Designing a minibinder against a bacterial acyl-CoA thioesterase

Our target is a bacterial acyl-CoA thioesterase, an enzyme that releases acyl groups from coenzyme A. The site is the edge and face of a beta sheet, with a neighboring helix.

The target sequence: VHMIFRTMLHAFLSRFGAPLGHWDVARTRFRVMPTDLDILKHMNNGVYLSIADIGRFDLLRRNGVWAIFSERGWYPVVASETISFRKSLELWQPFVVESRILGFDEKAVYVEQRFTVDGEIYTQAFIRGRFLKRGGGVVS

Our 66-residue starting binder: MIEFPFNVPPEIREEALEIFEEFLKLLKEYISEDERWMLVLPDPDADPEEVRKILYIAYRFRLRLQ

Modelled complex:
């Protein structure tokens, strides 16, 4: 499954998801597809990053944070990520990406994401995001 | 195991590794040796402080989950 179709699907579905408070967990459902795996049957690191992006968009749209920053002309960029892998996801495995905001500092937002199978964490990510202004400049 | 820095600017790679190894040492009682870690700094001009900032958050919140 091409990632653009997943992106468009989840962007559409997030419009109908339950509203979330700023600190609530968004749960975004996925299934491992053949196109997610390399020839060694491991999910590609880039695919993990792309799926995490989709989950973060779902979170920010549903928890109201996207609207707040969009009003100000701000857009998010990833400043850094760290990801730990505990177990491999297998072909056809359904999984849930759980995404939540951990907090803010003067320049950044921090997000945790967990790739879970039946409640068990297979992969965990921490993301530091910054917001840039559409006319240029850094939000502080 | 550290998966060596993925999308980390070459200029800061050695310093980023040192910071990351120190972070893993602090967590060694809470992680398995089979656990694989990856660091991503998309900005080619990234400062080593970006590494410290994200790893501080990972340290703080990983411990709350264990």
């Amino acid at each position: 499954v091409h990632m653009i179709f997943r992106t468009m699907l989840h962007a559409f579905l997030s419009r109908f998801g339950a509203p979330l408070g700023h600190w609530d967990v968004a749960r975004t459902r996925f299934r491992v597809m053949p196109t997610d795996l390399d020839i060694l049957k491991h999910m590609n690191n880039g695919v993990y990053l792309s799926i995490a992006d989709i989950g973060r968009f779902d979170l920010l749209r549903r928890n109201g944070v996207w609207a707040i920053f969009s009003e100000r002309g701000w857009y998010p960029v990833v400043a850094s990520e760290t990801i730990s892998f505990r177990k491999s996801l297998e072909l056809w495995q359904p999984f849930v990406v759980e995404s939540r905001i951990l907090g803010f500092d003067e320049k950044a937002v921090y997000v945790e994401q967990r790739f879970t199978v039946d409640g068990e964490i297979y992969t965990q990510a921490f993301i530091r995001g910054r917001f840039l202004k559409r006319g240029g400049g850094v939000v502080s | 195991m550290i998966e060596f820095p993925f999308n980390v600017p070459p200029e800061i790679r050695e310093e980023a590794l040192e910071i990351f190894e120190e972070f893993l040492k602090l967590l060694k009682e809470y992680i398995s040796e089979d656990e694989r870690w990856m660091l991503v700094l998309p900005d080619p001009d990234a400062d080593p402080e970006e590494v410290r900032k994200i790893l501080y958050i990972a340290y703080r919140f990983r411990l709350r989950l264990q």

The binder's strand, including Arg36, Met38 and Val40, pairs with target residues Glu81 to Phe85, while its second helix lies across target Tyr110, Phe126 and Arg128. Every structure and binding outcome here is computed rather than measured. Each trial mutates the best binder so far, which we call the reference.

Trial 1 makes Glu35→Gly, Phe61→Leu, Arg62→Gln and Leu65→Met. Put simply, the binder is predicted to stick far less tightly. Glycine cannot keep Glu35's salt bridge to target Arg86, and leucine offers target Leu102 and Phe126 a smaller surface. The variant has no reliable placement, so its new contacts are unknown.

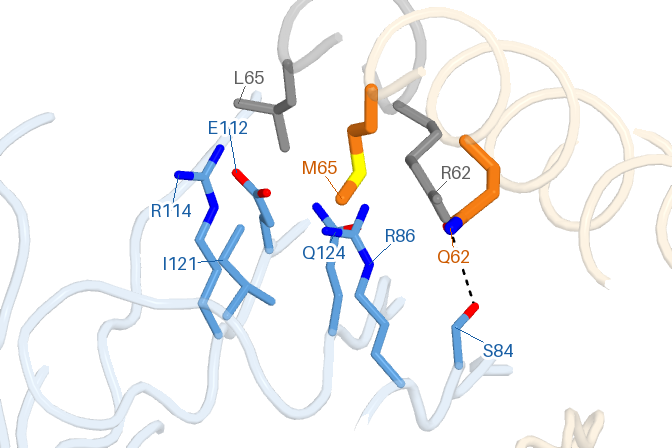
Arg62→Gln and Leu65→Met near target Arg86, Glu112 and Gln124, with old side chains gray, new ones orange and target residues blue. In every panel, a dashed line is a polar contact in that particular model; the text counts only contacts that most of the models share.

Trial 2 combines Arg36→Met, Leu41→Asp, Glu50→Lys and Phe61→Leu. The predicted result is a large setback. No convincing complex emerges, but Glu50 had paired with target Arg128, which would probably repel lysine. Aspartate also puts a charge where Leu41 rested on target Ser80.

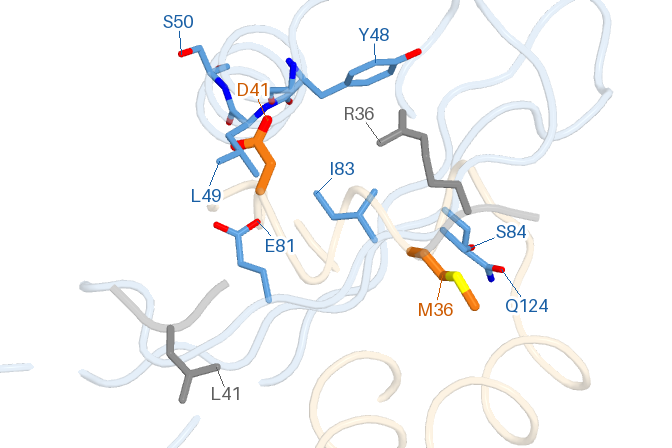
Arg36→Met and Leu41→Asp overlaid on the reference pose, with target Asn45, Leu49 and Glu81.

Trial 3 brings Arg36→Ser and Trp37→Ser. Versus the reference, this is probably a much weaker binder. The original side chains lay against target Phe85 and Ser84, respectively. Serines cover little surface and favor strands less than tryptophan does, which may explain the uncertain docking.

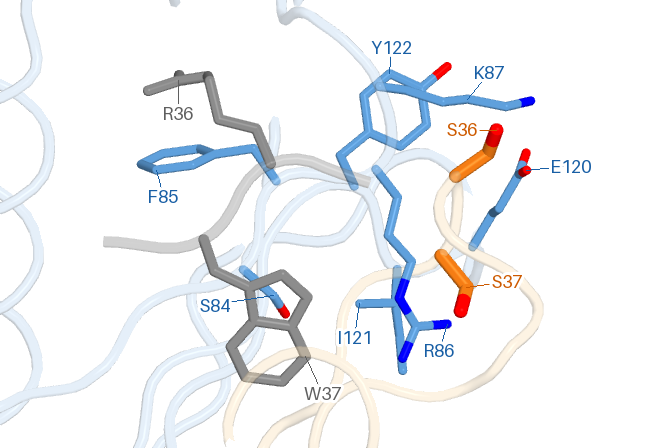
Arg36→Ser and Trp37→Ser overlaid on the reference pose, with target Ser84, Phe85 and Arg86.

Trial 4 pairs Glu35→Leu with Glu50→Phe. These are predicted to be strongly unfavorable for binding. The glutamates formed salt bridges with target Arg86 and Arg128, and hydrophobic replacements can make neither. No dependable pose remains.

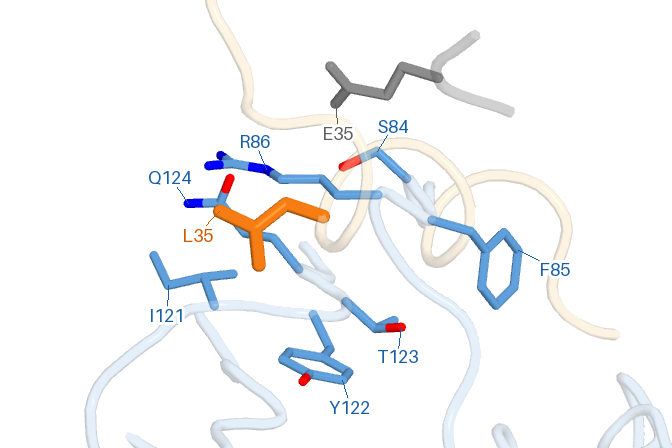
Glu35→Leu overlaid on the reference pose, with target Ser84 and Arg86.

Trial 5 makes Arg36→Leu, Met38→Ala, Phe61→Asn and Leu65→Phe. The modelled binder holds on far less tightly. Met38 nestled among target Asn45, Leu49, Ile83 and Phe85, a space alanine is too short to fill. That is only one possible cause, since the variant cannot be placed with confidence.

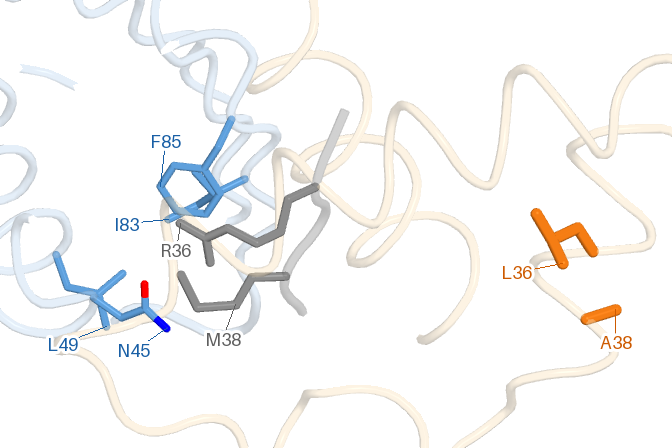
Met38→Ala and Arg36→Leu overlaid on the reference pose, with target Asn45, Leu49, Ile83 and Phe85.

Trial 6 introduces Asp34→Glu, Arg36→Trp, Leu39→Phe and Gln66→Val. In summary, we have a major predicted setback. Tryptophan replaces the arginine that hydrogen-bonded to target Asn45, while the other positions had little or no target contact. Two new rings might crowd the binder's strand, but there is no trustworthy pose to check.

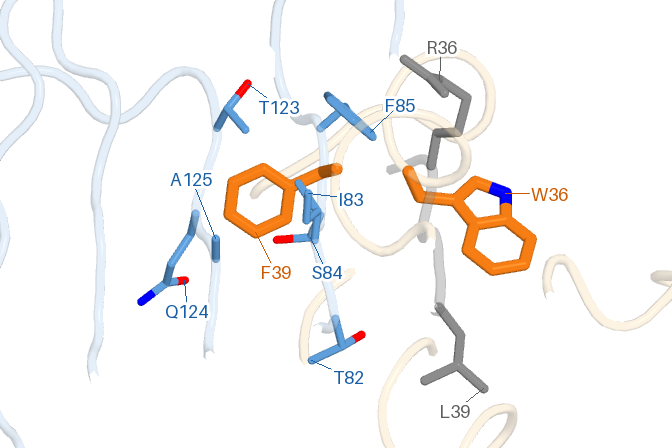
Arg36→Trp and Leu39→Phe overlaid on the reference pose, with target Thr82 through Phe85.

Trial 7 tests Trp37→Gln and Gln66→Glu. Against the reference, the variant probably binds far more weakly. Its position on the target is unresolved. Gln66 had no lasting contact, so suspicion falls on losing the tryptophan ring beside target Ser84.

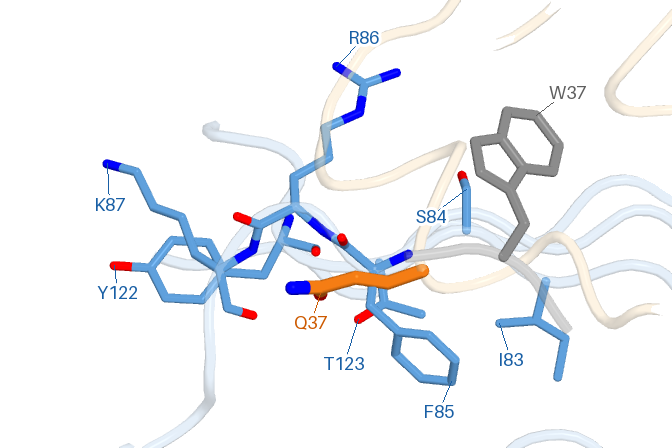
Trp37→Gln overlaid on the reference pose, with target Ile83, Ser84 and Phe85.

Trial 8 makes Glu3→Asp, Glu35→Asp, Leu39→Tyr and Lys53→Leu. The set is computed to be very unfavorable for binding. Shorter acids may fail to reach target Asn45 and Arg86, and tyrosine adds bulk to the strand. Any relief from removing Lys53's charge beside target Arg128 is hidden, as the docking becomes unreliable.

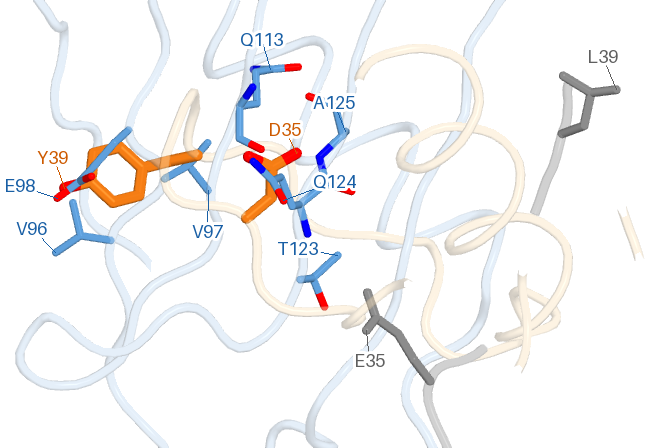
Glu35→Asp and Leu39→Tyr overlaid on the reference pose, with target Thr123, Gln124 and Ala125.

Trial 9 pairs Glu50→Asp with Phe61→Glu. Put simply, the binder is predicted to stick more tightly, and it becomes the reference. Where Glu50 bridged to target Arg128, Asp50 engages both Arg128 and Arg130 and makes a backbone hydrogen bond to target Ser80. The binder's Asp43 now pairs with target Arg130 too, and its Lys53 with target Asp105. Glu61 still lies against target Leu102 and Phe126, though near the like charge of Glu112. The richer charge network plausibly explains the gain, but neither mutation is tested alone.

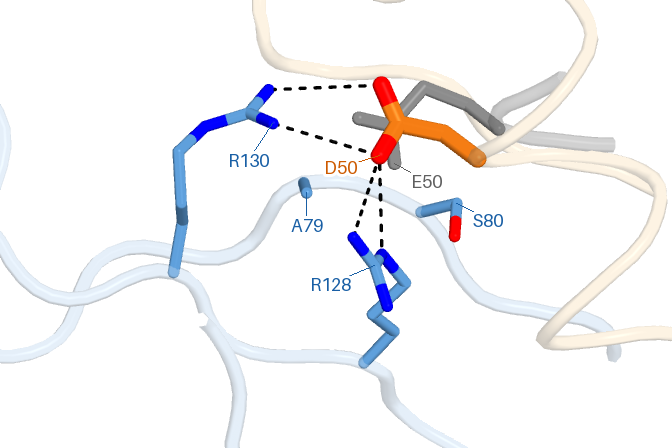
Glu50→Asp with target Ala79, Ser80, Arg128 and Arg130.

Trial 10 combines Phe4→Arg, Arg36→Glu, Lys53→Ala and Ile54→Val. The predicted result is an improvement, and all four carry forward into the new reference. Ala53 gives up the salt bridge to target Asp105, but removes a positive charge beside target Arg128 and contacts Tyr110. Val54 keeps isoleucine's partners, Glu36 keeps the backbone bond to target Phe85 without the packing, and Arg4 makes no steady contact. The binder's Trp37 now also reaches target Thr82, Ile83 and Phe126, so smaller helix side chains may allow a closer fit.

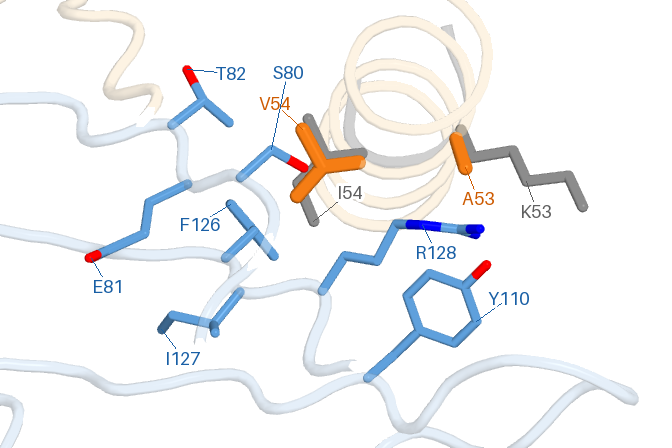
Ile54→Val and Lys53→Ala with target Ser80, Tyr110, Phe126 and Arg128.

Trial 11 makes Phe23→Val, Leu41→Met, Asp45→Ser and Arg62→Val. Versus the reference, this is probably a far weaker binder. Met41 still meets target Ser80, and Val62 removes a like charge near target Arg86, yet the binder's Trp37 loses target Ile83 and Phe126. Phe23, in the first helix, lies away from the target, so shrinking it may unsettle the binder's own fold.

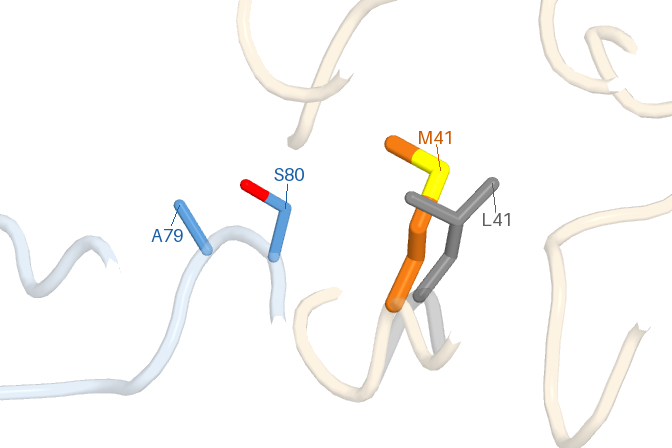
Leu41→Met with target Ala79 and Ser80.

Trial 12 brings Pro42→Lys and Asp43→Gln. These loop mutations are predicted to be unfavorable for binding. Lys42 keeps proline's contact with target Val78, but Gln43 loses both target Ala79 and the salt bridge to Arg130. The binder's Asp45 picks up that arginine, apparently without making up the difference.

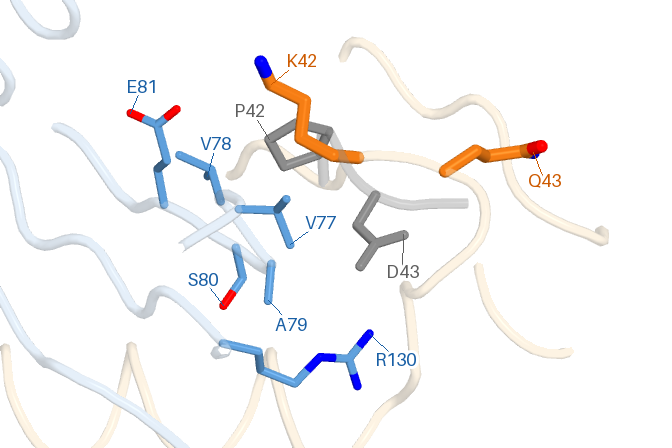
Pro42→Lys and Asp43→Gln with target Val78, Ala79 and Arg130.

Trial 13 introduces Glu35→Lys, Ala46→Gly, Leu55→Gln and Ala58→Pro. The binder is expected to stick much less tightly. Lysine would face target Arg86 with a like charge, glutamine makes the contact with target Thr82 polar, and proline probably disrupts the helix over target Phe126. Without a credible pose, we cannot separate these effects.

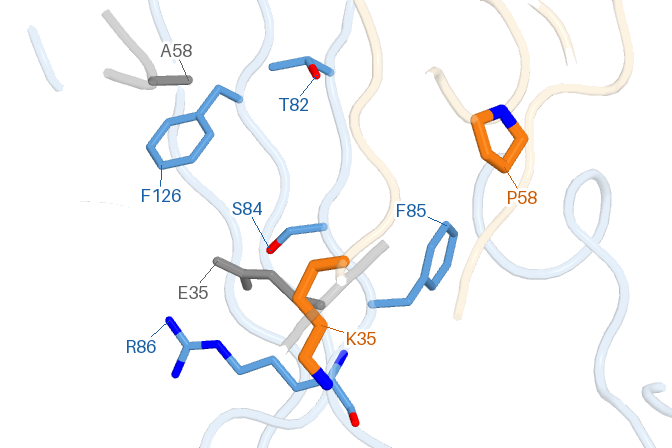
Glu35→Lys and Ala58→Pro overlaid on the reference pose, with target Arg86 and Phe126.

Trial 14 tests Pro42→Tyr and Asp43→Val. In summary, this is a predicted setback. Tyr42 adds hydrogen bonds to target Ala79 and Glu81, but Val43 cannot pair with target Arg130, which again turns to the binder's Asp45. The binder's Trp37 also loses target Ile83 and Phe126. As in trial 12, proline's rigidity, aspartate's charge or both may be missed.

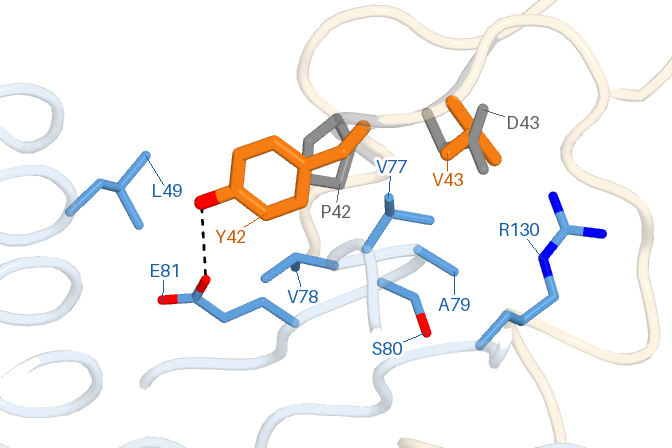
Pro42→Tyr and Asp43→Val with target Val78, Ala79, Glu81 and Arg130.

Trial 15 pairs Glu36→Arg with Leu39→Val. Compared with the reference, the variant probably binds far more weakly. Arg36 regains packing against target Phe85, and Val39, like leucine, only grazes the target. However, the binder's Trp37 loses target Thr82, Ile83 and Phe126, suggesting that the strand sits differently.

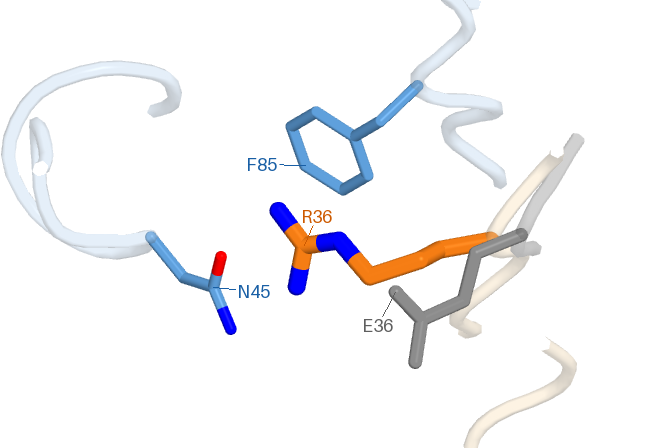
Glu36→Arg with target Asn45 and Phe85.

Trial 16 makes Leu26→Phe, Asp34→Gly, Glu36→Arg and Ala53→Lys. Together they are predicted to be about neutral for binding, and the reference stays. Arg36 again rests on target Phe85, Lys53 recovers target Asp105, and positions 26 and 34 make little or no contact. Arginine at 36 and lysine at 53 can therefore be tolerated, which points tentatively to Leu39→Val in trial 15.

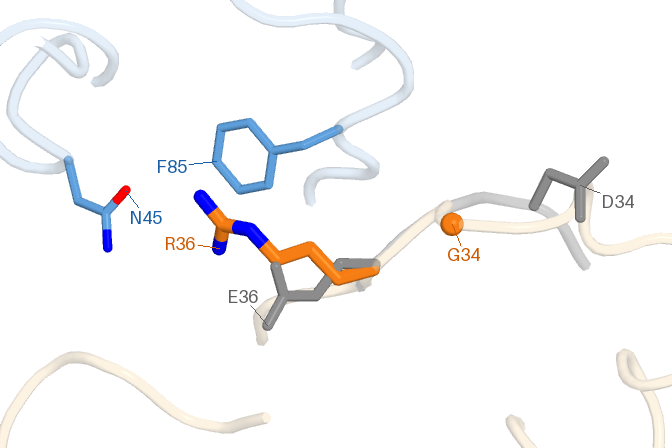
Glu36→Arg and Asp34→Gly with target Asn45 and Phe85.

Trial 17 combines Phe23→Ser and Trp37→Thr. Put simply, the predicted grip is far weaker. Thr37 hydrogen-bonds to target Ser84, but gives up tryptophan's broad packing across Thr82, Ile83, Ser84 and Phe126. Ser23 may also weaken the binder's core, so the blame could be shared.

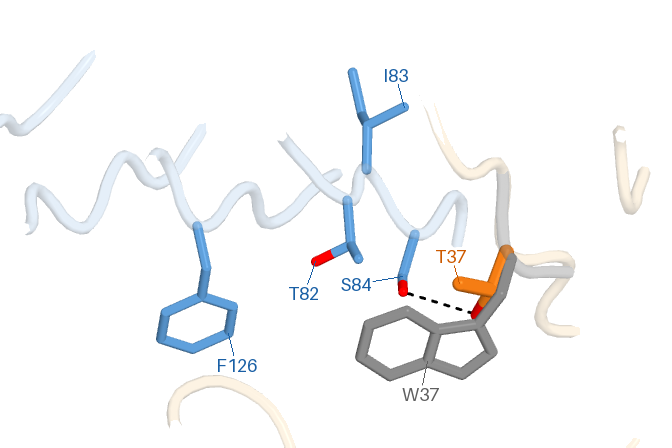
Trp37→Thr with target Thr82, Ile83, Ser84 and Phe126.

Trial 18 introduces Glu36→Tyr, Glu49→His, Ala58→Phe and Arg62→Asn. The computed outcome is a large setback. The variant finds no well-defined pose. Histidine likely forfeits Glu49's salt bridge to target Lys107, and phenylalanine may be too bulky where Ala58 sat against target Phe126.

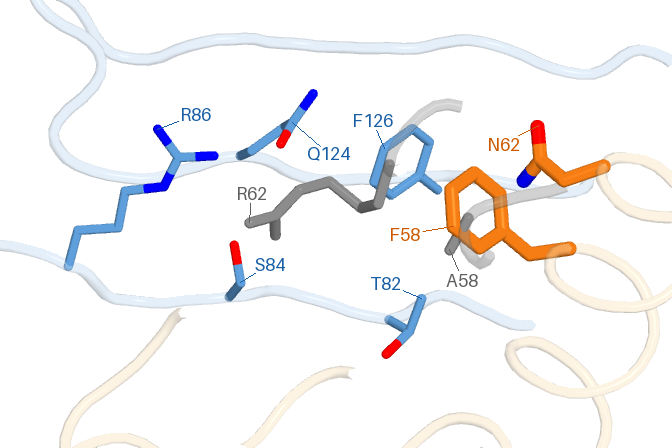
Ala58→Phe and Arg62→Asn overlaid on the reference pose, with target Arg86, Gln124 and Phe126.

Trial 19 tests Ser32→Glu and Ile57→Val. Versus the reference, this is probably an equally good binder, and it is not adopted. Val57 preserves isoleucine's contact with target Tyr110, and position 32 stays clear of the target. A new hydrogen bond from the binder's Arg62 to target Gln124 brings no evident gain.

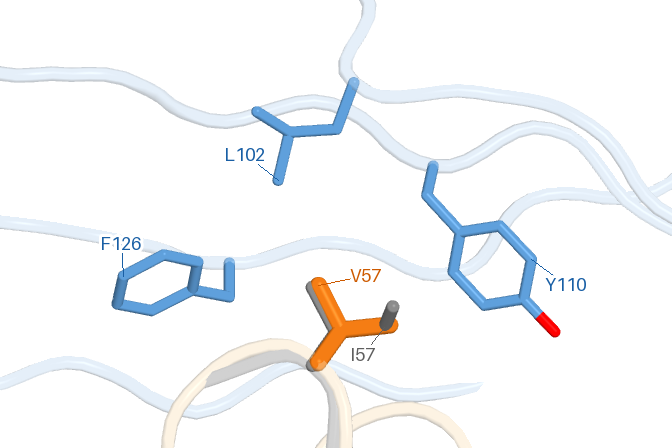
Ile57→Val with target Leu102, Tyr110 and Phe126.

The best design is therefore the one from trial 10, carrying Phe4→Arg, Arg36→Glu, Glu50→Asp, Lys53→Ala, Ile54→Val and Phe61→Glu. It is predicted to bind far better than the starting binder, with a confidently modelled interface.

Its sequence: MIERPFNVPPEIREEALEIFEEFLKLLKEYISEDEEWMLVLPDPDADPEDVRAVLYIAYRERLRLQ

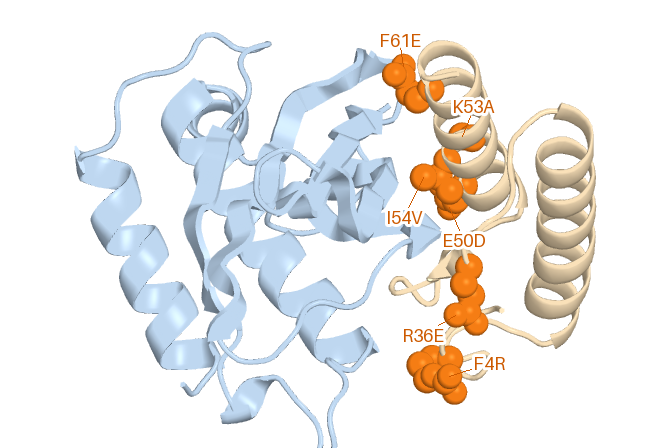
The whole complex, with the target pale blue, the binder pale orange and side chains that differ from the start as orange spheres.

So what does this target want? Remembering that mutations always came in groups, the predictions favor a binder strand paired with the target's sheet through the backbones of positions 36, 38 and 40. Position 36 accepts glutamate or arginine, while the best design keeps the broad ring of Trp37 and the hydrophobic Met38 and Val40. They favor acids facing the target's positive charges: Glu35 for Arg86, Asp43 and Asp50 for Arg128 and Arg130 between them, and Glu49 for Lys107. Over target Tyr110 and Phe126, compact nonpolar side chains at binder positions 54, 57 and 58 fit well, and position 61 need not be aromatic.

The predictions argue against removing or reversing those acidic charges, shrinking Trp37 or Met38, and putting proline or a large ring at 58. They also favor keeping Pro42, and leaving Phe23 and Leu39 alone, since residues with little target contact may still hold the binder in shape.